Designing a minibinder against a DUF493 domain

A tryptophan on a β-strand marks the site studied here, on a bacterial DUF493 domain-containing protein. Neighbouring strands, a helix and a loop rich in serine and glycine supply much of the remaining surface. The starting binder is a helical protein of 83 residues. All structures are models, and every gain, loss or tie in binding is computed rather than measured.

Target sequence: MTMAASKNQKPTIEYPCPWAFKVIGREEAAVCRAIDQCLADCLADGADGAGGGAERGARITVGRTSSGGKYVSVNLELRVDSEQERNALFQALANRPEVRIVI

Starting binder sequence: NEYSEDEAIEYFVEYLEKLGGTYEFNYWLQELAFSVLPKAKNKEEFIELFRKKLKEVFGLEQSDKQLEIFYIVFKYVYKSKNQ

Co-folded model of the target and the binder:
């Protein structure tokens, strides 16, 4: 897996850049709260700790409910300032119990 | 489709857990799928195009089941993004 993926096909991404996460879980409100918490944890500024997502222009919009009704997709769009920041957000989101998968 | 979106999401999660995949792999898998989805006229064409791309890019061989799972999941995500 990792050997085949890493060498010839990795895109070069210049930061800062707009980024879009698709966050899929069972309950819309729970997913939205999880996203808010991850933004606060990963993007907190030292002064107030709660404004990081807003400073990145974070927008949370509800996407589609899956055909069987078990899942909802929630879109998170924001500016990411580095690969490390993007990866930290991904990992925080992926580790939330409210979140089934982040794409 | 043989699988519902609910079922496909569950199988996809199992797939990623078995791989122990990184965000980097998930990102590239998604980008590859999104490069193929708009070019494919239907599920069957997506599967054949994506099979080739996965082998070329990742050196991966995928079963018909897994390729259908990929189609359903990435189509669901693609529609959510573009709708």
């Amino acid at each position: 897996m990792t050997m085949a993926a890493s060498k010839n096909q990795k895109p070069t991404i210049e930061y800062p850049c707009p980024w879009a996460f698709k966050v899929i879980g069972r309950e819309e409100a729970a997913v939205c709260r999880a996203i808010d918490q991850c933004l606060a944890d990963c993007l907190a500024d030292g002064a107030d700790g709660a404004g990081g997502g807003a400073e990145r222009g974070a927008r949370i919009t509800v996407g589609r409910t899956s055909s069987g009704g078990k899942y909802v997709s929630v879109n998170l769009e924001l500016r990411v300032d580095s690969e490390q920041e993007r990866n930290a957000l991904f990992q925080a989101l992926a580790n939330r119990p409210e979140v089934r998968i982040v794409i | 489709n043989e699988y519902s979106e609910d079922e496909a999401i569950e199988y996809f999660v199992e797939y990623l857990e078995k791989l122990g995949g990184t965000y980097e792999f998930n990102y590239w898998l998604q980008e590859l799928a999104f490069s193929v989805l708009p070019k494919a006229k239907n599920k069957e064409e997506f599967i054949e195009l994506f099979r080739k791309k996965l082998k070329e890019v990742f050196g991966l061989e995928q079963s018909d089941k897994q390729l259908e799972i990929f189609y359903i999941v990435f189509k669901y995500v693609y529609k959510s993004k573009n709708q």

At the outset, binder helix 1 runs past the target's S66–Y71 loop and its R100 and I101. Helix 2 faces the target's W19, and helix 4 lies against its K22, I24 and R64. Each variant is built from and compared with the baseline, the best design up to that point. Substitutions always refer to the binder.

1. What happens with E14K in helix 1 and Y76F in helix 4? Prediction: the variant comes out ahead, and both substitutions enter the baseline. Position 14 has no stable contact with the target either way. F76 keeps the tyrosine's packing against the target's I24, R64, S66 and S73 and adds T65, while giving up the hydroxyl's hydrogen bonding. The ring seems to matter more than the hydroxyl, although the gain cannot be assigned to either substitution alone.

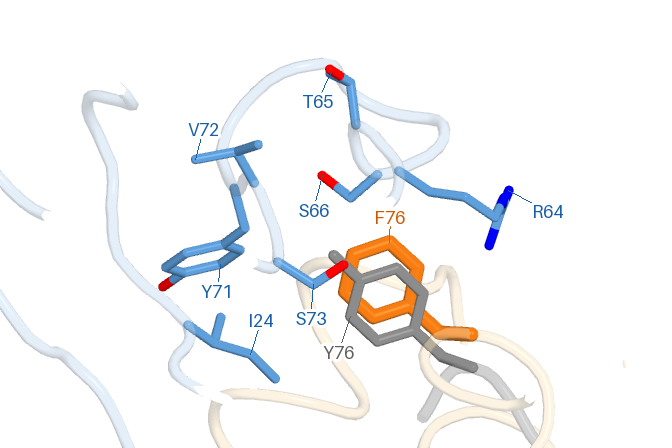
Y76F beside target residues including I24, R64, S66 and S73, with the old side chain gray, the new one orange and the target's residues blue. Only one of the repeated predictions is pictured each time, with dashes for its possible hydrogen bonds; a bond that most other predictions lack is treated as absent in the text.

2. How does E56I in helix 3 fare? Prediction: it is neutral, and the baseline stands. The glutamate only grazes the target's Q9, and the isoleucine only grazes its M3. A few contacts shift elsewhere, but position 56 appears too peripheral for this change from charged to hydrophobic to matter.

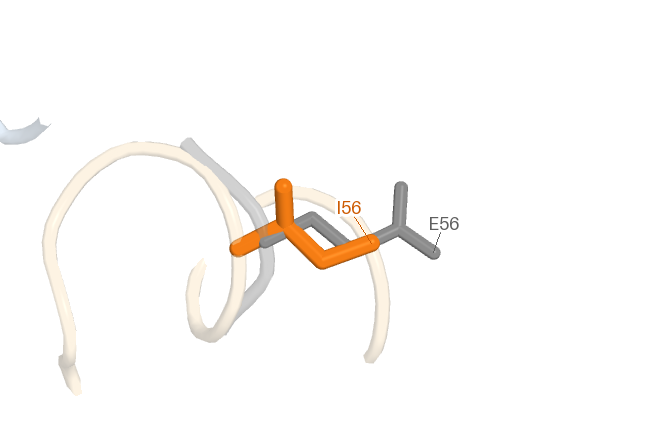
E56I, with the old binder laid onto the new pose and no target residue near enough to be drawn.

3. What follows from pairing E10D in helix 1 with Y23Q in helix 2? Prediction: the variant scores level with the baseline and is not kept. The shorter D10 still hydrogen-bonds to the target's Y71, but its salt bridge goes to K70 instead of R100. Y23 spreads across the target's W19, F21, R86, F90 and I103, whereas Q23 touches only F90. The contacts do not explain why that loss costs so little.

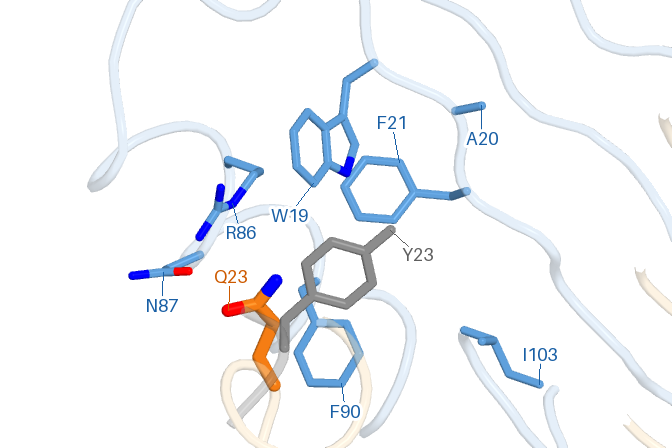
Y23Q beside target residues including W19, F21, R86 and F90.

4. What do V13I in helix 1 and F76V in helix 4 do together? Prediction: they come out behind, and both are dropped. I13 adds the target's Y71 to the valine's contacts with R100 and I101. V76 retains only R64 from the broad patch that the phenylalanine covers. A short, branched side chain probably cannot span that surface, though I13 may share the blame.

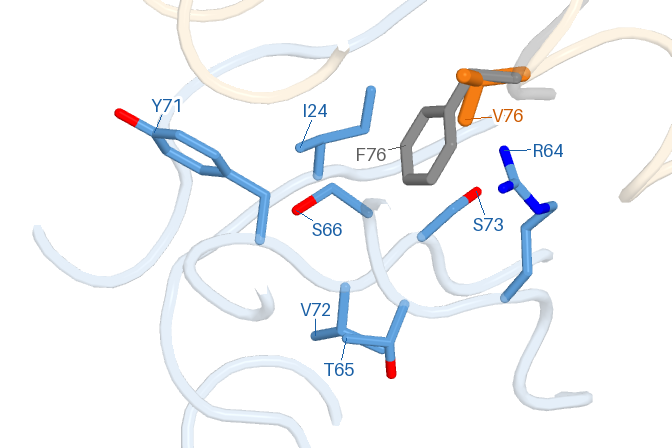
F76V beside target residues including I24, R64, S66 and S73.

5. How does helix 4 respond to F76Y with V77P? Prediction: the pair is deleterious and is set aside. Y76 preserves the ring's packing and adds hydrogen bonds to the target backbone, including at Y71, V72 and S73. P77 touches the target's K22 and I24, just as the valine does. Proline lacks a backbone NH and may strain the helix, but tyrosine is also on the losing side in variant 1, so either could be responsible.

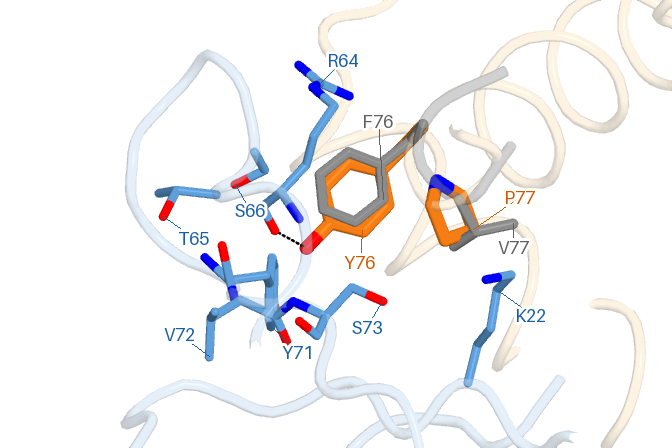
F76Y and V77P beside target residues including K22, R64, S66 and S73.

6. What is the effect of D6R in helix 1? Prediction: it scores far below the baseline and is discarded. D6 nestles against the target's loop, hydrogen-bonding to S66 and to the backbone of G68 and K70. With arginine, the binder can no longer be placed reliably, so its contacts are unknown. A long, positive side chain presumably cannot replace a compact hydrogen-bond acceptor here, especially beside the target's K70.

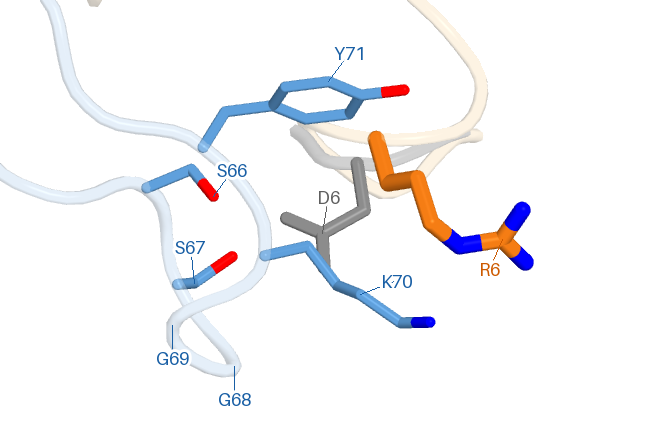
D6R beside the target loop from S66 to Y71.

7. Where does V13A in helix 1 leave the design? Prediction: it is beneficial and joins the baseline. Alanine rests against the target's R100 and I101, as valine does. The binder's E17 gains a salt bridge to R100, while its D6 loses hydrogen bonds to the loop's backbone. The smaller side chain may let the helix settle better against R100, and alanine also suits a helix better than valine does.

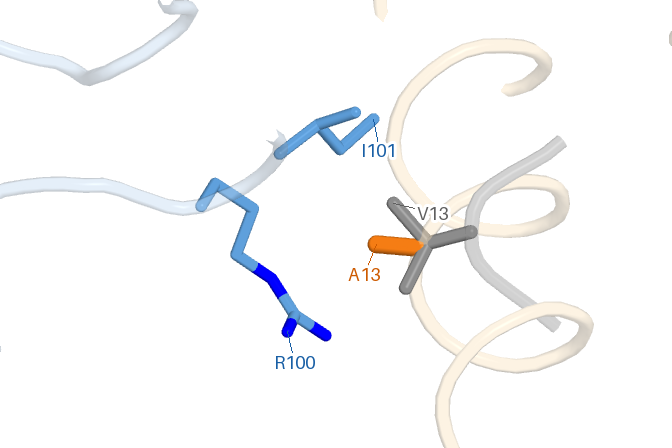
V13A beside the target's R100 and I101.

8. What comes of F76L in helix 4? Prediction: the variant falls behind, so F76 stays. Phenylalanine lies across the target's I24, R64, T65, S66 and S73, but leucine reaches only R64, as valine does in variant 4. This time there is no second substitution. Hydrophobicity alone therefore seems insufficient, and the breadth of a flat ring is the likely advantage.

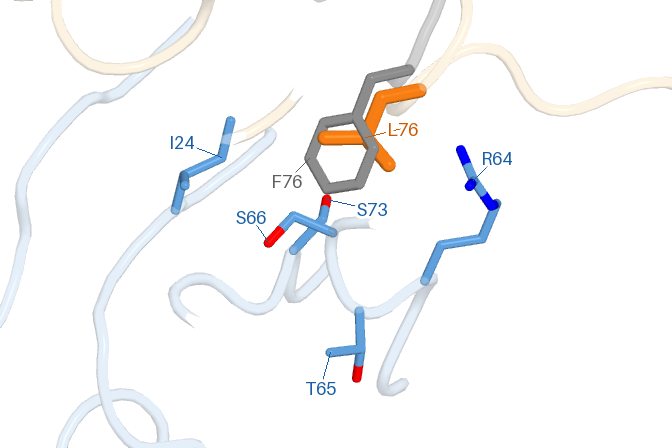
F76L beside the target's I24, R64, T65, S66 and S73.

9. What about W28S in helix 2 together with F76Q in helix 4? Prediction: the variant comes out far behind and is rejected. W28 leans on the target's K10 and P11, whereas serine makes no lasting contact. Q76 merely brushes the target's R64, and the binder shifts position. Removing aromatic groups from separate parts of the interface probably loosens it, but the share due to W28S is unknown.

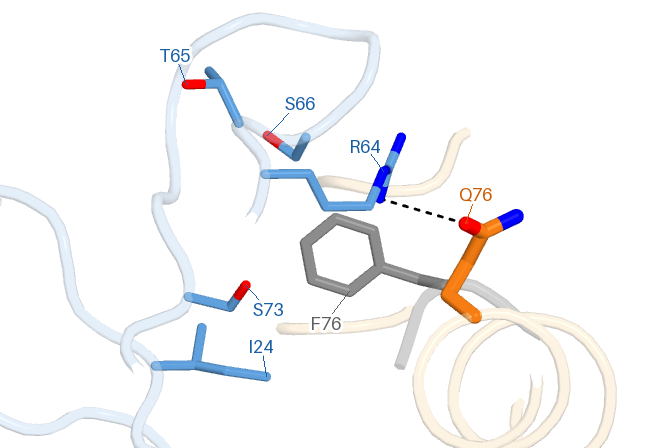
F76Q beside the target's I24, R64, T65, S66 and S73.

10. How does Y23Q in helix 2 perform alongside V77L in helix 4? Prediction: the pair scores above the baseline and is carried forward. Q23 gives up the tyrosine's hydrogen bond to the target's W19 and forms one with R86, while still touching W19, F21 and F90. L77 keeps the target's K22 and exchanges I103 for I24. The binder's N26 also gains a hydrogen bond to the backbone of the target's V102. Glutamine fits more fully here than in variant 3, but the partner substitution and baseline both differ, so neither change earns sole credit.

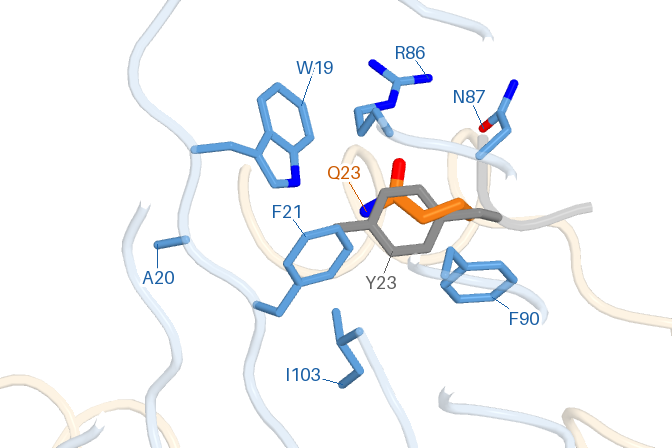
Y23Q beside target residues including W19, F21, R86 and F90.

11. What results from E5D in helix 1 and Q30E in helix 2? Prediction: together they are deleterious, and the baseline is unchanged. D5 keeps a hydrogen bond to the backbone of the target's S67 but loses the salt bridge to R64, probably because it is shorter. E30 retains the glutamine's contacts with the target's K22 and I103 and adds a salt bridge to K22. The new ion pair may not repay the lost one, or may itself be unfavorable.

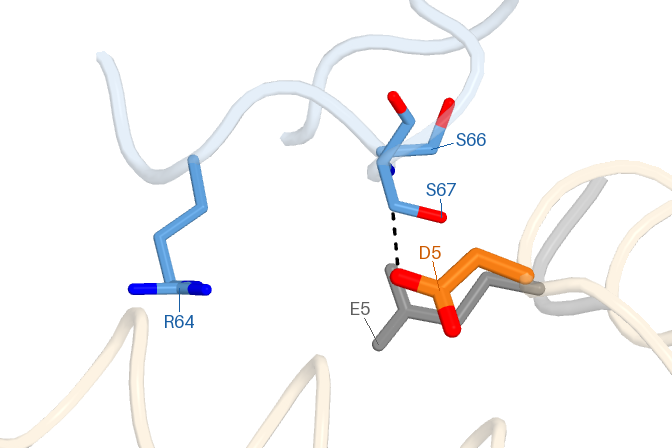
E5D beside the target's R64, S66 and S67.

12. How do Q62V in a binder loop and K81E in helix 4 fare? Prediction: they roughly tie with the baseline and are not adopted. Position 62 has no persistent target contact in either form. K81 hardly reaches the target's K22, while E81 forms a salt bridge with it. An exposed ion pair often yields little because water already solvates both charges, which may apply here.

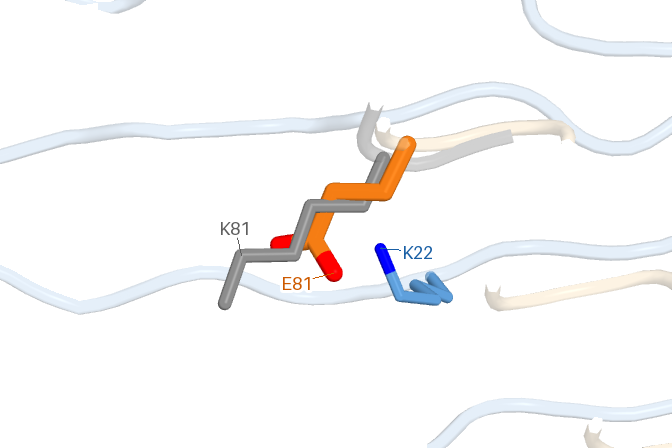
K81E beside the target's K22.

13. What happens with E5F in helix 1 and K79I in helix 4? Prediction: the variant scores far below the baseline, and neither is kept. F5 lies against the target's S66 and Y71, abandoning the glutamate's bonds to R64 and S67. The binder's D6 also loses its hydrogen bond to S66. Position 79 touches the target's R64 with either side chain. Disruption of the polar network at the loop is the likelier cause, although K79I is not tested alone.

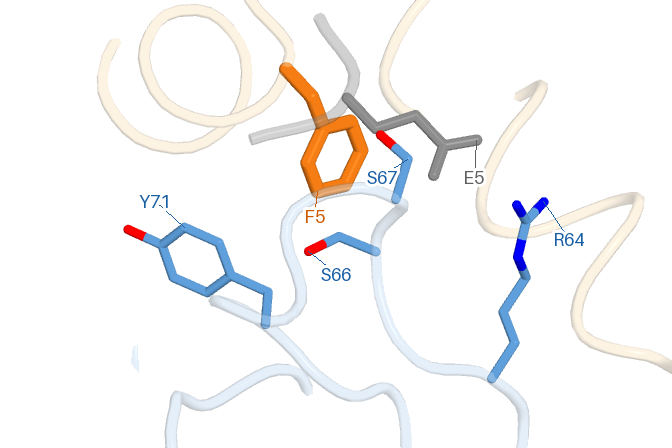
E5F beside the target's R64, S66, S67 and Y71.

14. What does Y27H in helix 2 change? Prediction: it is neutral, so the tyrosine remains. Both rings sit against the target's W19, which suggests that the smaller, more polar histidine supplies an adequate contact.

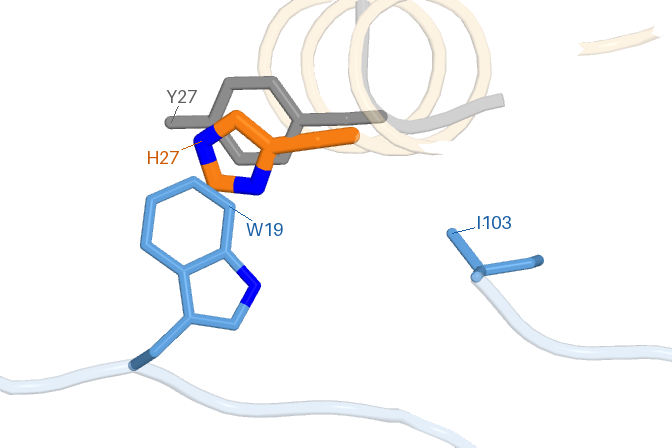
Y27H beside the target's W19 and I103.

15. What follows from G21L in a binder loop and F58H in helix 3? Prediction: the pair comes out behind and is dropped. G21 skims the target's F90, and leucine finds no stable partner. Position 58 goes from a faint contact with the target's S6 to one with A4. Such marginal contacts do not explain the result; losing a loop glycine or a hydrophobic ring might instead disturb the binder's own fold.

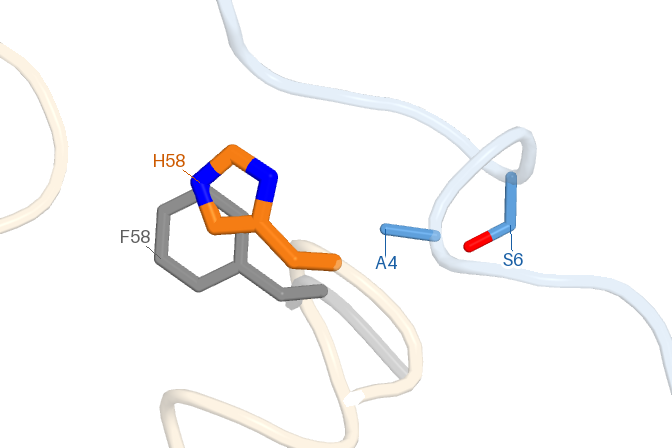
F58H beside the target's A4 and S6.

16. How does Y27V in helix 2 combine with K81Y in helix 4? Prediction: the variant scores about the same, and the baseline stands. V27 still touches the target's W19. Where lysine scarcely meets the target's K22, Y81 contacts its A20, K22, N75 and E77, with a hydrogen bond to E77. Meanwhile the binder's Q23 loses the target's W19 and F21, so gains and losses may cancel.

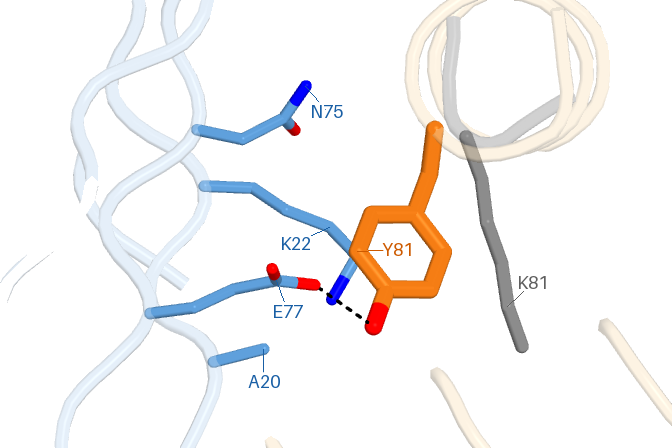
K81Y beside the target's A20, K22, N75 and E77.

The best design is variant 10, which carries V13A, E14K, Y23Q, Y76F and V77L. It comes out far ahead of the starting binder in the prediction, with a confidently modelled interface.

Final binder sequence: NEYSEDEAIEYFAKYLEKLGGTQEFNYWLQELAFSVLPKAKNKEEFIELFRKKLKEVFGLEQSDKQLEIFYIVFKFLYKSKNQ

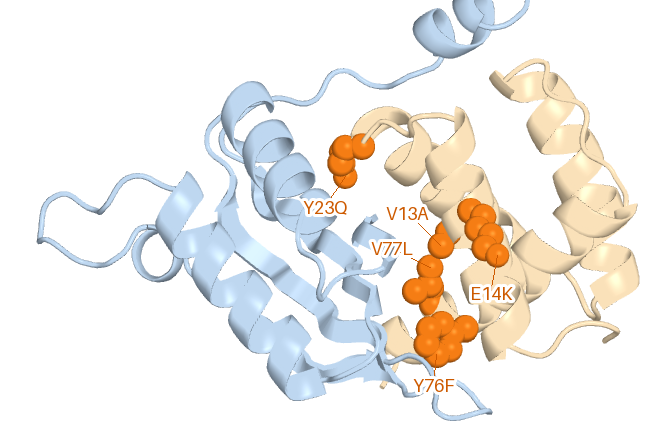
The whole final complex, with the target pale blue, the binder pale orange and side chains that differ from the start shown as orange spheres.

What does this target want from a binder? The predictions favor a short acidic side chain at binder position 6, hydrogen-bonding into the target's S66–Y71 loop, and a flat aromatic ring at position 76, covering the target's R64–S66 and S73. They also favor a small residue at position 13, beside the target's R100 and I101. With less certainty, since the evidence comes from paired substitutions, they favor glutamate at position 5 to reach the target's R64, and glutamine at 23 together with leucine at 77. The binder's E10 and E17 pair with the target's R100 in the final model, and its W28 rests on the target's K10 and P11. Positions 27, 56 and 81 appear tolerant.

The predictions argue against arginine at binder position 6 and non-aromatic residues at 76, and more tentatively against phenylalanine at 5, serine at 28 and proline at 77. Extra contacts are no guarantee of improvement: neither variant that adds a salt bridge to the target's K22 is predicted to bind better.